# Designing a minibinder against a Halobacteriovorax N-acetyltransferase domain-containing protein

The target is an N-acetyltransferase domain-containing protein from Halobacteriovorax.

Target sequence: MIIKSLVLGEVSAENLEHLQELDESYFPFPWSEQLWERARLNKDYFAFFDPQCHGFAIFLLSPLDKLAHLTKIVVNPKFRKKGYGAAILNASHSHFRVLGIERCILEVEVGNRSAIALYERHDYKKIHLKKNFYSNGADAHIMEKHL

Starting binder sequence: SEEEKREIVRRKFEEVKEEVEKGSKEAFLPAFRLLDLALEFSEEIAFEAFEGVLSFFIEEGSGAYFYFFSQYVNAGRDEDRLFEIYDKVLEEAR

This is the structural model for those sequences.
């Protein structure tokens, strides 16, 4: 499976519209248009997605801390359990190793068992529990991977 | 009271500053505990603590502030307030 790896500001207008549609349709807390615009101006935001935009992830890099933060990952429900999530994570981790990134970190709702299982299969480990983290009152695990 | 809660958060923030000044490279954990406590009190107190954390890490020359901003965006917190705080702190750091 081929995964595109781009600085978010370098994503074509056509692909950007598809990513925004996935975000609005399937992510619990989609970004506003303003946030998308601001993120595209920041060279530390990276996008990883398949050519047909069945899934994507956005990472924010902190190069001085050698850290990557998975800000969102979305797979169209019609294409779940077909390896898009794993392919996106594998491609992103390979890219970050080349950049000298040493750690990846994320938040996941404690009840999101399938996402937690995906992350654990990719060597993420729970390091902290944040009570009432999400605006809807849900708790989050903080998970970390060493690259 | 609200003022009592804010005083607890202010005291906790001084502890965060002390740990960072000791040279801890694991600056996230004290800040996580501070922001967790503030959020348990209220969203308003959490945004106040968030502004303080952002300002402090920028002054320390740390990129960690991007992470705390990104966390709150992903948690579905008030985006307009987050941008207002972010822009204010960056302008003050100039």
């Amino acid at each position: 499976m081929i995964i595109k790896s781009l600085v978010l500001g370098e994503v074509s207008a056509e692909n950007l519209e598809h990513l925004q549609e996935l975000d609005e349709s399937y992510f619990p807390f989609p970004w506003s248009e303003q946030l998308w615009e601001r993120a595209r101006l920041n060279k530390d935001y990276f996008a990883f997605f398949d050519p047909q935009c069945h899934g994507f992830a956005i990472f924010l890099l902190s190069p001085l801390d050698k850290l990557a933060h998975l800000t969102k990952i979305v797979v169209n429900p019609k294409f779940r359990k077909k390896g898009y999530g794993a392919a996106i994570l594998n491609a992103s981790h390979s890219h970050f190793r080349v950049l000298g990134i040493e750690r990846c970190i994320l938040e996941v709702e404690v009840g999101n068992r399938s996402a937690i299982a995906l992350y654990e299969r990719h060597d993420y480990k729970k390091i902290h529990l944040k009570k009432n983290f999400y605006s809807n009152g849900a708790d989050a695990h903080i998970m970390e991977k060493h690259l | 009271s609200e003022e009592e809660k804010r005083e607890i958060v202010r005291r906790k923030f001084e502890e965060v500053k002390e740990e960072v000044e000791k040279g801890s490279k694991e600056a996230f954990l004290p800040a996580f505990r501070l922001l967790d406590l503030a959020l348990e009190f209220s969203e308003e107190i959490a945004f106040e603590a968030f502004e303080g954390v952002l300002s402090f890490f920028i002054e320390e020359g740390s990129g960690a502030y991007f992470y705390f901003f990104s966390q709150y965006v992903n948690a579905g917190r008030d985006e307009d307030r987050l941008f207002e705080i972010y822009d204010k702190v960056l302008e003050e750091a100039r």

All structures and binding effects described here are computed predictions, and none is an experimental measurement.

## Binder helices 4 and 5

The first mutant carries F83A, in binder helix 5, where the phenylalanine rests against target Q34, L35 and R38. Predicted binding is reduced, and the starting design remains the incumbent, the best design so far. The mutant cannot be placed reliably on the target. Alanine leaves only a methyl group, which probably cannot cover the leucine and the neighboring side-chain carbons as the ring does.

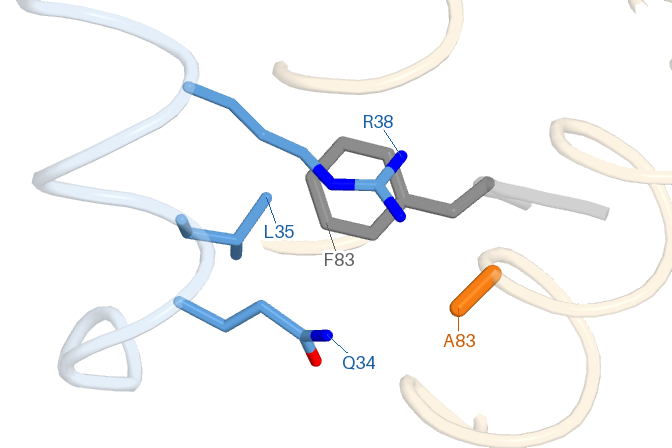
F83A beside target Q34, L35 and R38, with the old side chain in gray, the new one in orange and target residues in blue. Dashes in these pictures mark polar contacts in a single prediction; a bond that most other predictions lack is treated as absent in the text.

Q71K changes a helix 4 glutamine that hydrogen-bonds to target E107 and lies against both E107 and F133. Predicted binding is essentially unchanged, so the substitution is not kept. The lysine forms a salt bridge with E107 and contacts target H69 and F133. Elsewhere, binder Y67 and E79 gain contacts while F28, D36 and F66 lose some, which may offset the new charge pair.

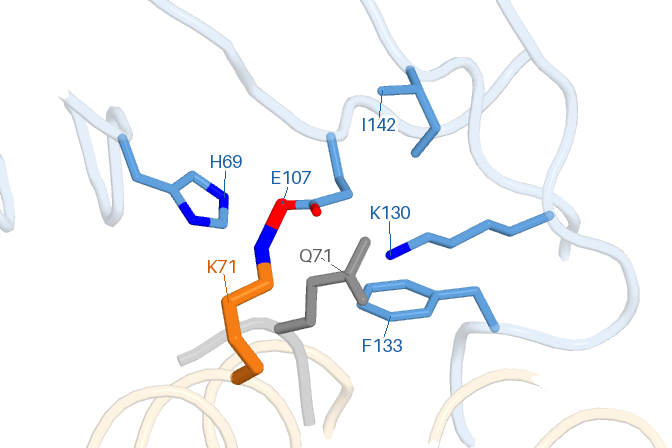
Q71K among target H69, E107, K130, F133 and I142.

Binder N74, a turn further along, touches target T71 and hydrogen-bonds to its backbone. The substitution N74Y is disfavored by the calculation. No dependable bound structure emerges, but a plausible reading is that tyrosine is too long and bulky to reproduce the short amide's hydrogen bond.

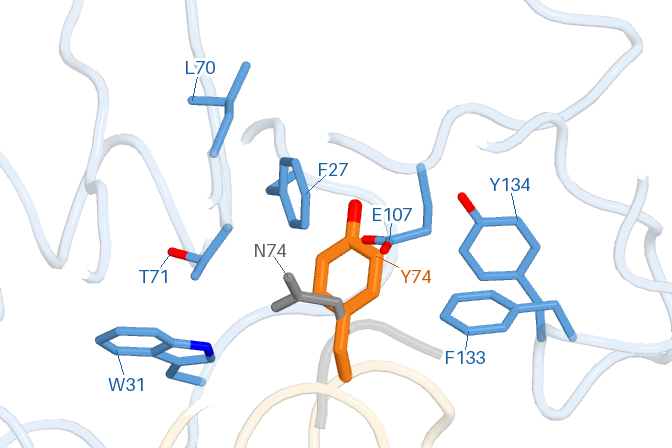
N74Y with nearby target residues, including W31, T71, E107 and Y134.

D80N removes the charge from a helix 5 aspartate that only grazes target Q34. Computed binding stays about level, and the incumbent stands. The asparagine has no consistent partner. Binder N74 gains a hydrogen bond to target K72, while binder F28, D36 and F66 lose contacts. The charge at this peripheral position appears to matter little.

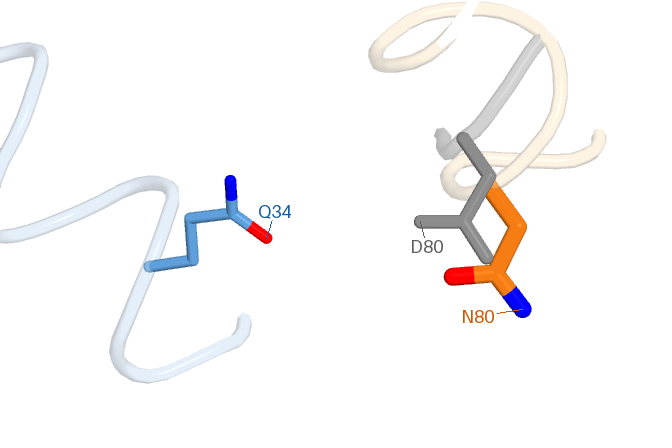
D80N and target Q34.

## Binder helix 2, helix 5 and the start of helix 4

D36K reverses a charge in binder helix 2, where the aspartate hydrogen-bonds to target H128 and sits against K130 in a salt bridge. Predicted binding is weaker. The mutant's position on the target is uncertain, but the likely cause is electrostatic: a lysine facing K130 would turn attraction into repulsion.

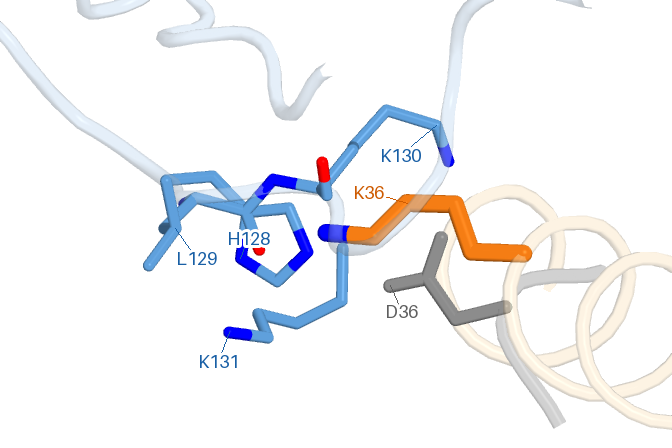
D36K laid onto the incumbent's pose, beside target H128, L129, K130 and K131.

F83Y adds a hydroxyl to the binder ring that covers target Q34, L35 and R38. Computed binding goes down. There is no trustworthy complex to inspect, though the hydroxyl may crowd its neighbors or be shielded from water without a partner. Together with F83A, this suggests that the site suits a side chain that is both large and nonpolar.

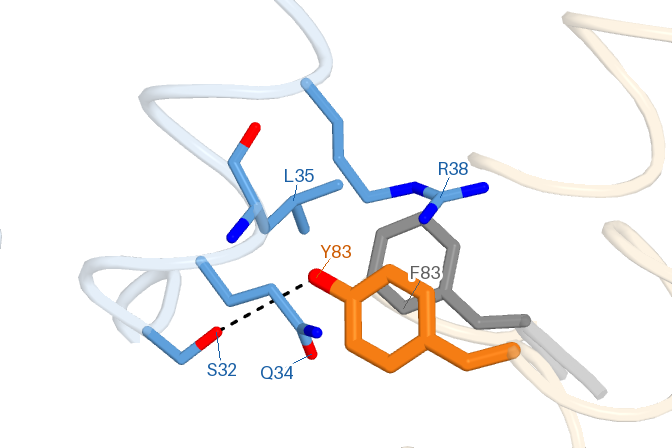
F83Y with target S32, Q34, L35 and R38.

At the start of binder helix 4, G63T puts a branched side chain on a glycine that lightly brushes target S62 and D65. The calculation shows no real preference, and glycine stays. The threonine finds no lasting contact, and a hydrogen bond from the binder A75 backbone to target S135 is lost. There seems to be room for threonine here, but little for it to engage.

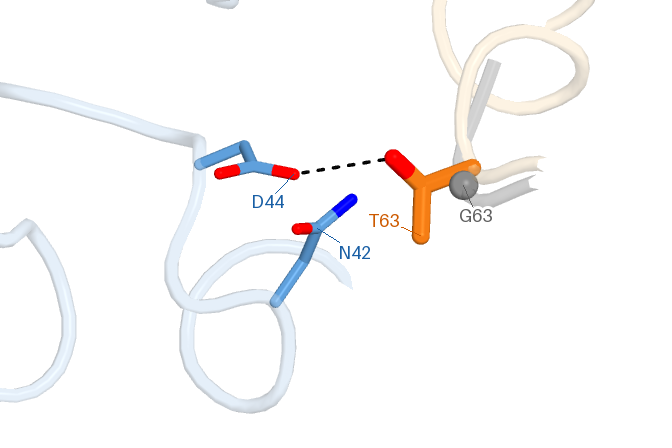
G63T near target N42 and D44, with the old binder laid onto the new pose.

## The target loop from N132 to S135

A75M lengthens the last residue of binder helix 4. The alanine nestles against target F133 and Y134, and its backbone hydrogen-bonds to S135. Predicted binding is much weaker, and the mutant has no well-defined placement. Backbone hydrogen bonds require the chains to approach closely, so a longer side chain could hold them too far apart.

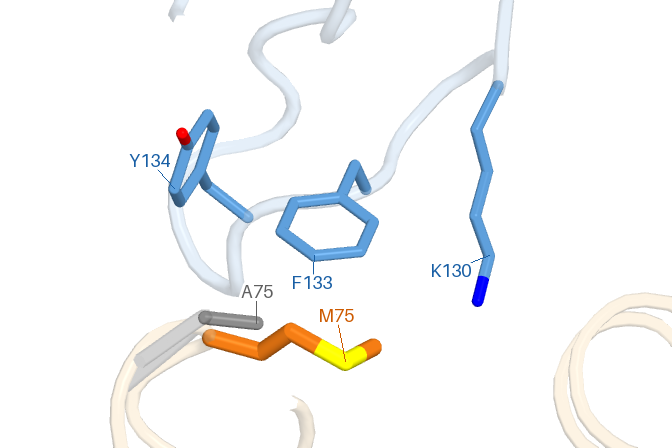
A75M beside target K130, F133 and Y134.

In the binder loop that follows, R77 touches target S135 and hydrogen-bonds to the backbone of N132 and F133. With R77L, computed binding goes down sharply. The bound arrangement is unresolved, but leucine's side chain cannot donate hydrogen bonds, and it would probably present a greasy surface to polar backbone oxygens.

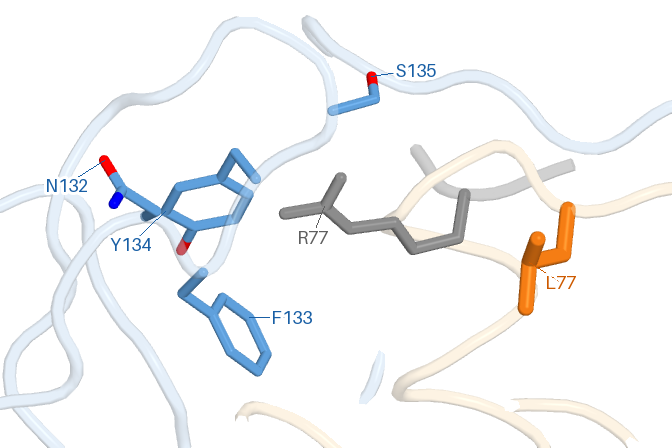
R77L alongside target N132, F133, Y134 and S135.

A75L places a branched hydrophobic residue where the binder's alanine meets target F133, Y134 and S135. It is strongly disfavored by the calculation, which yields no credible complex. Flexible methionine and branched leucine fare alike, pointing to a lack of space even though the aromatic neighbors might seem to invite a larger hydrophobic group.

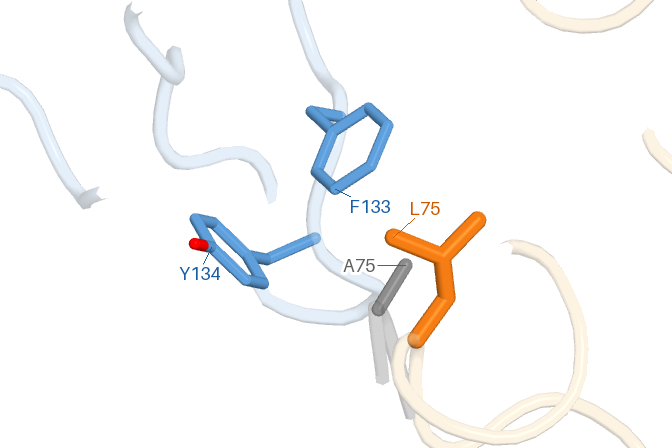
A75L next to target F133 and Y134.

R77K exchanges the binder arginine that reaches target S135 and the backbone of N132 and F133 for another positive residue. Predicted binding is improved, and this mutant becomes the incumbent. The lysine retains only the hydrogen bond to the F133 backbone, and binder A75 loses a backbone hydrogen bond to S135, so the contacts do not explain the gain. The contrast with leucine does suggest that a positive hydrogen-bond donor suits this position.

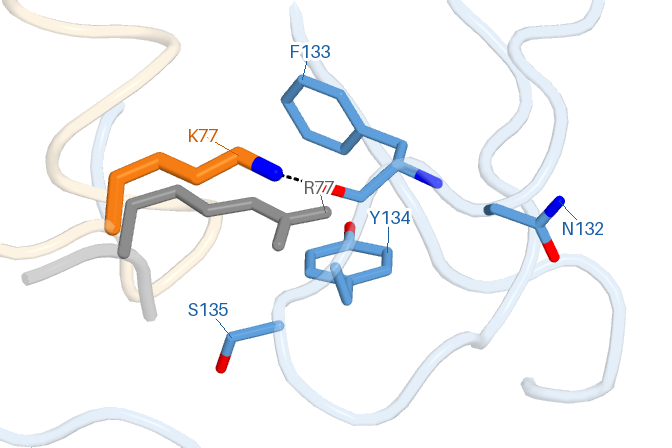
R77K alongside target N132, F133, Y134 and S135.

## Along binder helix 4 and into helix 5

With K77 now in the background, Q71I replaces the binder glutamine that hydrogen-bonds to target E107 and contacts E107, K130 and F133. Predicted binding is greatly reduced. The new contacts cannot be read with confidence. Glutamine and the previously tolerated lysine both offer E107 a donor on a flexible arm, whereas isoleucine would presumably leave that carboxylate beside hydrocarbon.

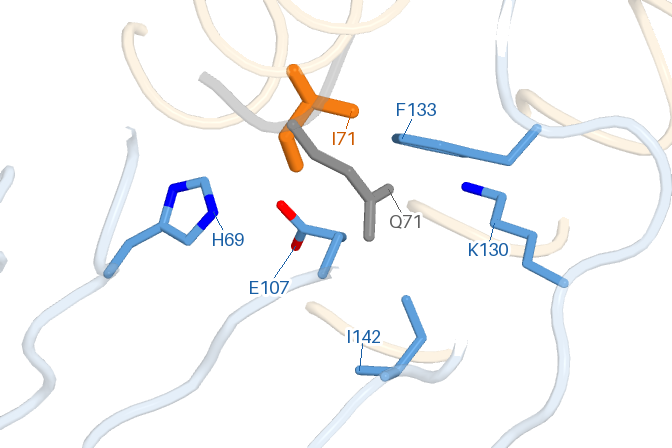
Q71I among target H69, E107, K130, F133 and I142.

E79Y alters a helix 5 glutamate that touches target L35 and hydrogen-bonds to both the side chain and the backbone of S32. Computed binding falls steeply, with no settled position for the binder. A carboxylate can accept hydrogen bonds from a hydroxyl and a backbone NH together, an arrangement that a bulky phenol is unlikely to match.

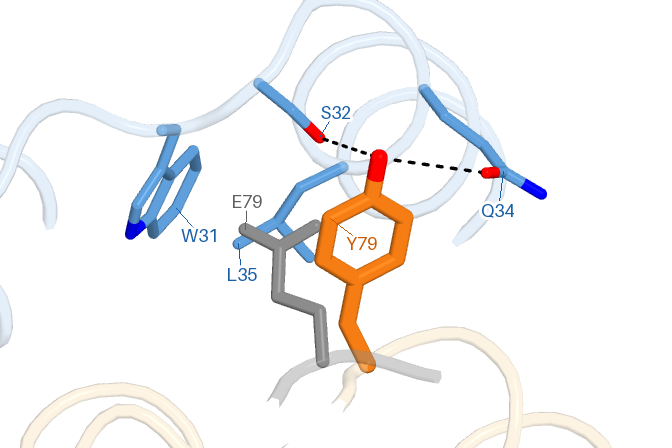
E79Y with target W31, S32, Q34 and L35.

V73D introduces a charge where the binder's valine leans on target W31 and L35. The mutant has weaker predicted binding than the incumbent. The aspartate scarcely reaches L35, binder Q71 loses its hold on target E107, and binder D36 loses its hydrogen bond to target H128. Binder F28 and F32 gain contacts, but binder E26 comes near the like-charged target E144. Placing a carboxylate against a hydrophobic patch probably costs packing and shifts the interface.

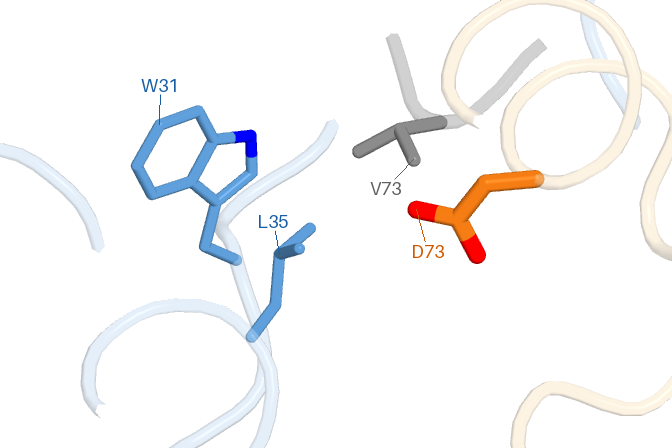
V73D beside target W31 and L35.

Near the start of helix 4, A64P changes a binder residue whose backbone hydrogen-bonds to target D65. The calculation disfavors it. The proline makes only glancing contact with D65, and binder F28 no longer rests on target L67. Proline has no backbone NH to donate, which likely accounts for the missing hydrogen bond.

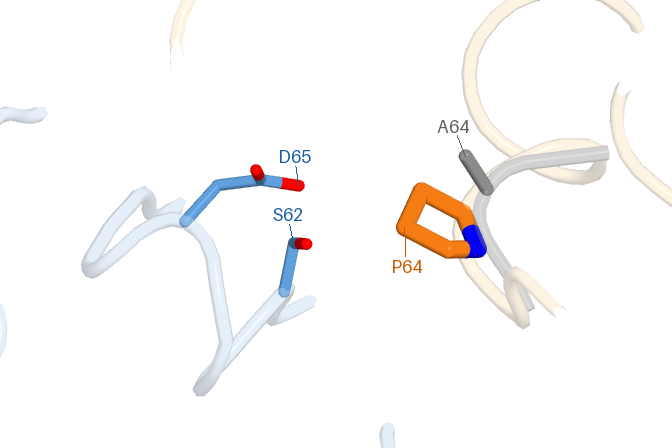
A64P near target S62 and D65, with the old binder laid onto the new pose.

F66E swaps a ring for a carboxylate in binder helix 4, where the incumbent's phenylalanine only skims target N42 and L60. Predicted binding is much stronger, and the mutant becomes the incumbent. The glutamate touches the same residues just as lightly, while in helix 2 the backbone of binder F32 gains a hydrogen bond to target K130. The local contacts do not explain so large an effect. One possibility is that a polar residue suits this edge better than a poorly buried ring and lets the binder settle differently.

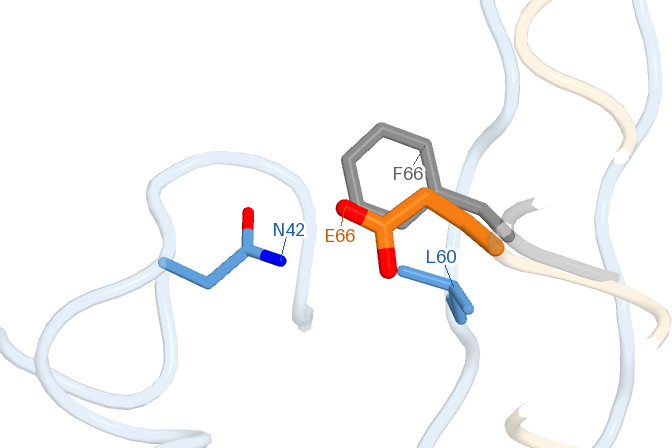
F66E with target N42 and L60.

## The interface as a whole

The best design overall carries R77K and F66E, and its predicted binding is much stronger than that of the starting design.

Final binder sequence: SEEEKREIVRRKFEEVKEEVEKGSKEAFLPAFRLLDLALEFSEEIAFEAFEGVLSFFIEEGSGAYEYFFSQYVNAGKDEDRLFEIYDKVLEEAR

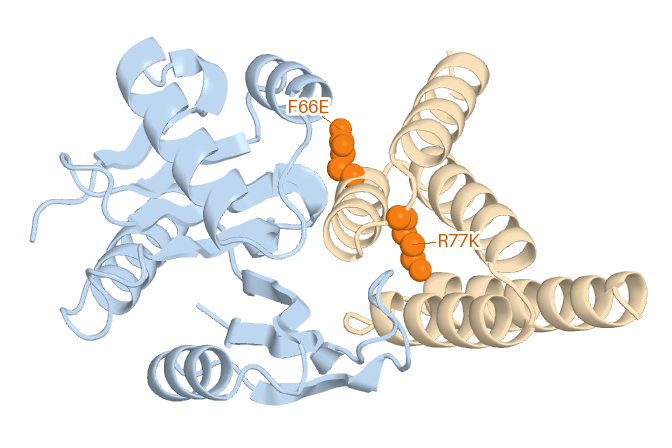
The final complex, with the target in pale blue, the binder in pale orange and the side chains from F66E and R77K as orange spheres.

The final interface is modelled with confidence and centers on binder helix 4. Binder Y67 lies against target L67, H69 and I105 and hydrogen-bonds to E107, while binder S70 hydrogen-bonds to target H69. From helix 2, F28 contacts target L67, and F32 contacts target I105, H128 and I142. From helix 5, D87 forms a salt bridge with target R38. No mutant tests these binder positions, so their importance is inferred from the structure alone.

Where the target presents polar groups, the predictions favor matching partners on the binder. These are an aspartate at 36 for target H128 and K130, a glutamine or lysine at 71 near target E107, a compact amide at 74 for the target T71 backbone, and a glutamate at 79 for target S32. At binder position 77 they favor a positive donor for the target F133 backbone, with lysine ahead of arginine. Around target L35 they favor nonpolar side chains, namely valine at binder position 73 and phenylalanine at 83. At the lightly engaged position 66, glutamate is strongly preferred to phenylalanine.

The predictions argue most strongly against enlarging binder A75, placing hydrocarbon side chains at 71 or 77, and replacing the carboxylate at 79 with tyrosine. They also disfavor reversing the charge at 36, removing the backbone NH at 64, putting an acid at 73 or a bulky ring at 74, and either trimming or hydroxylating the ring at 83.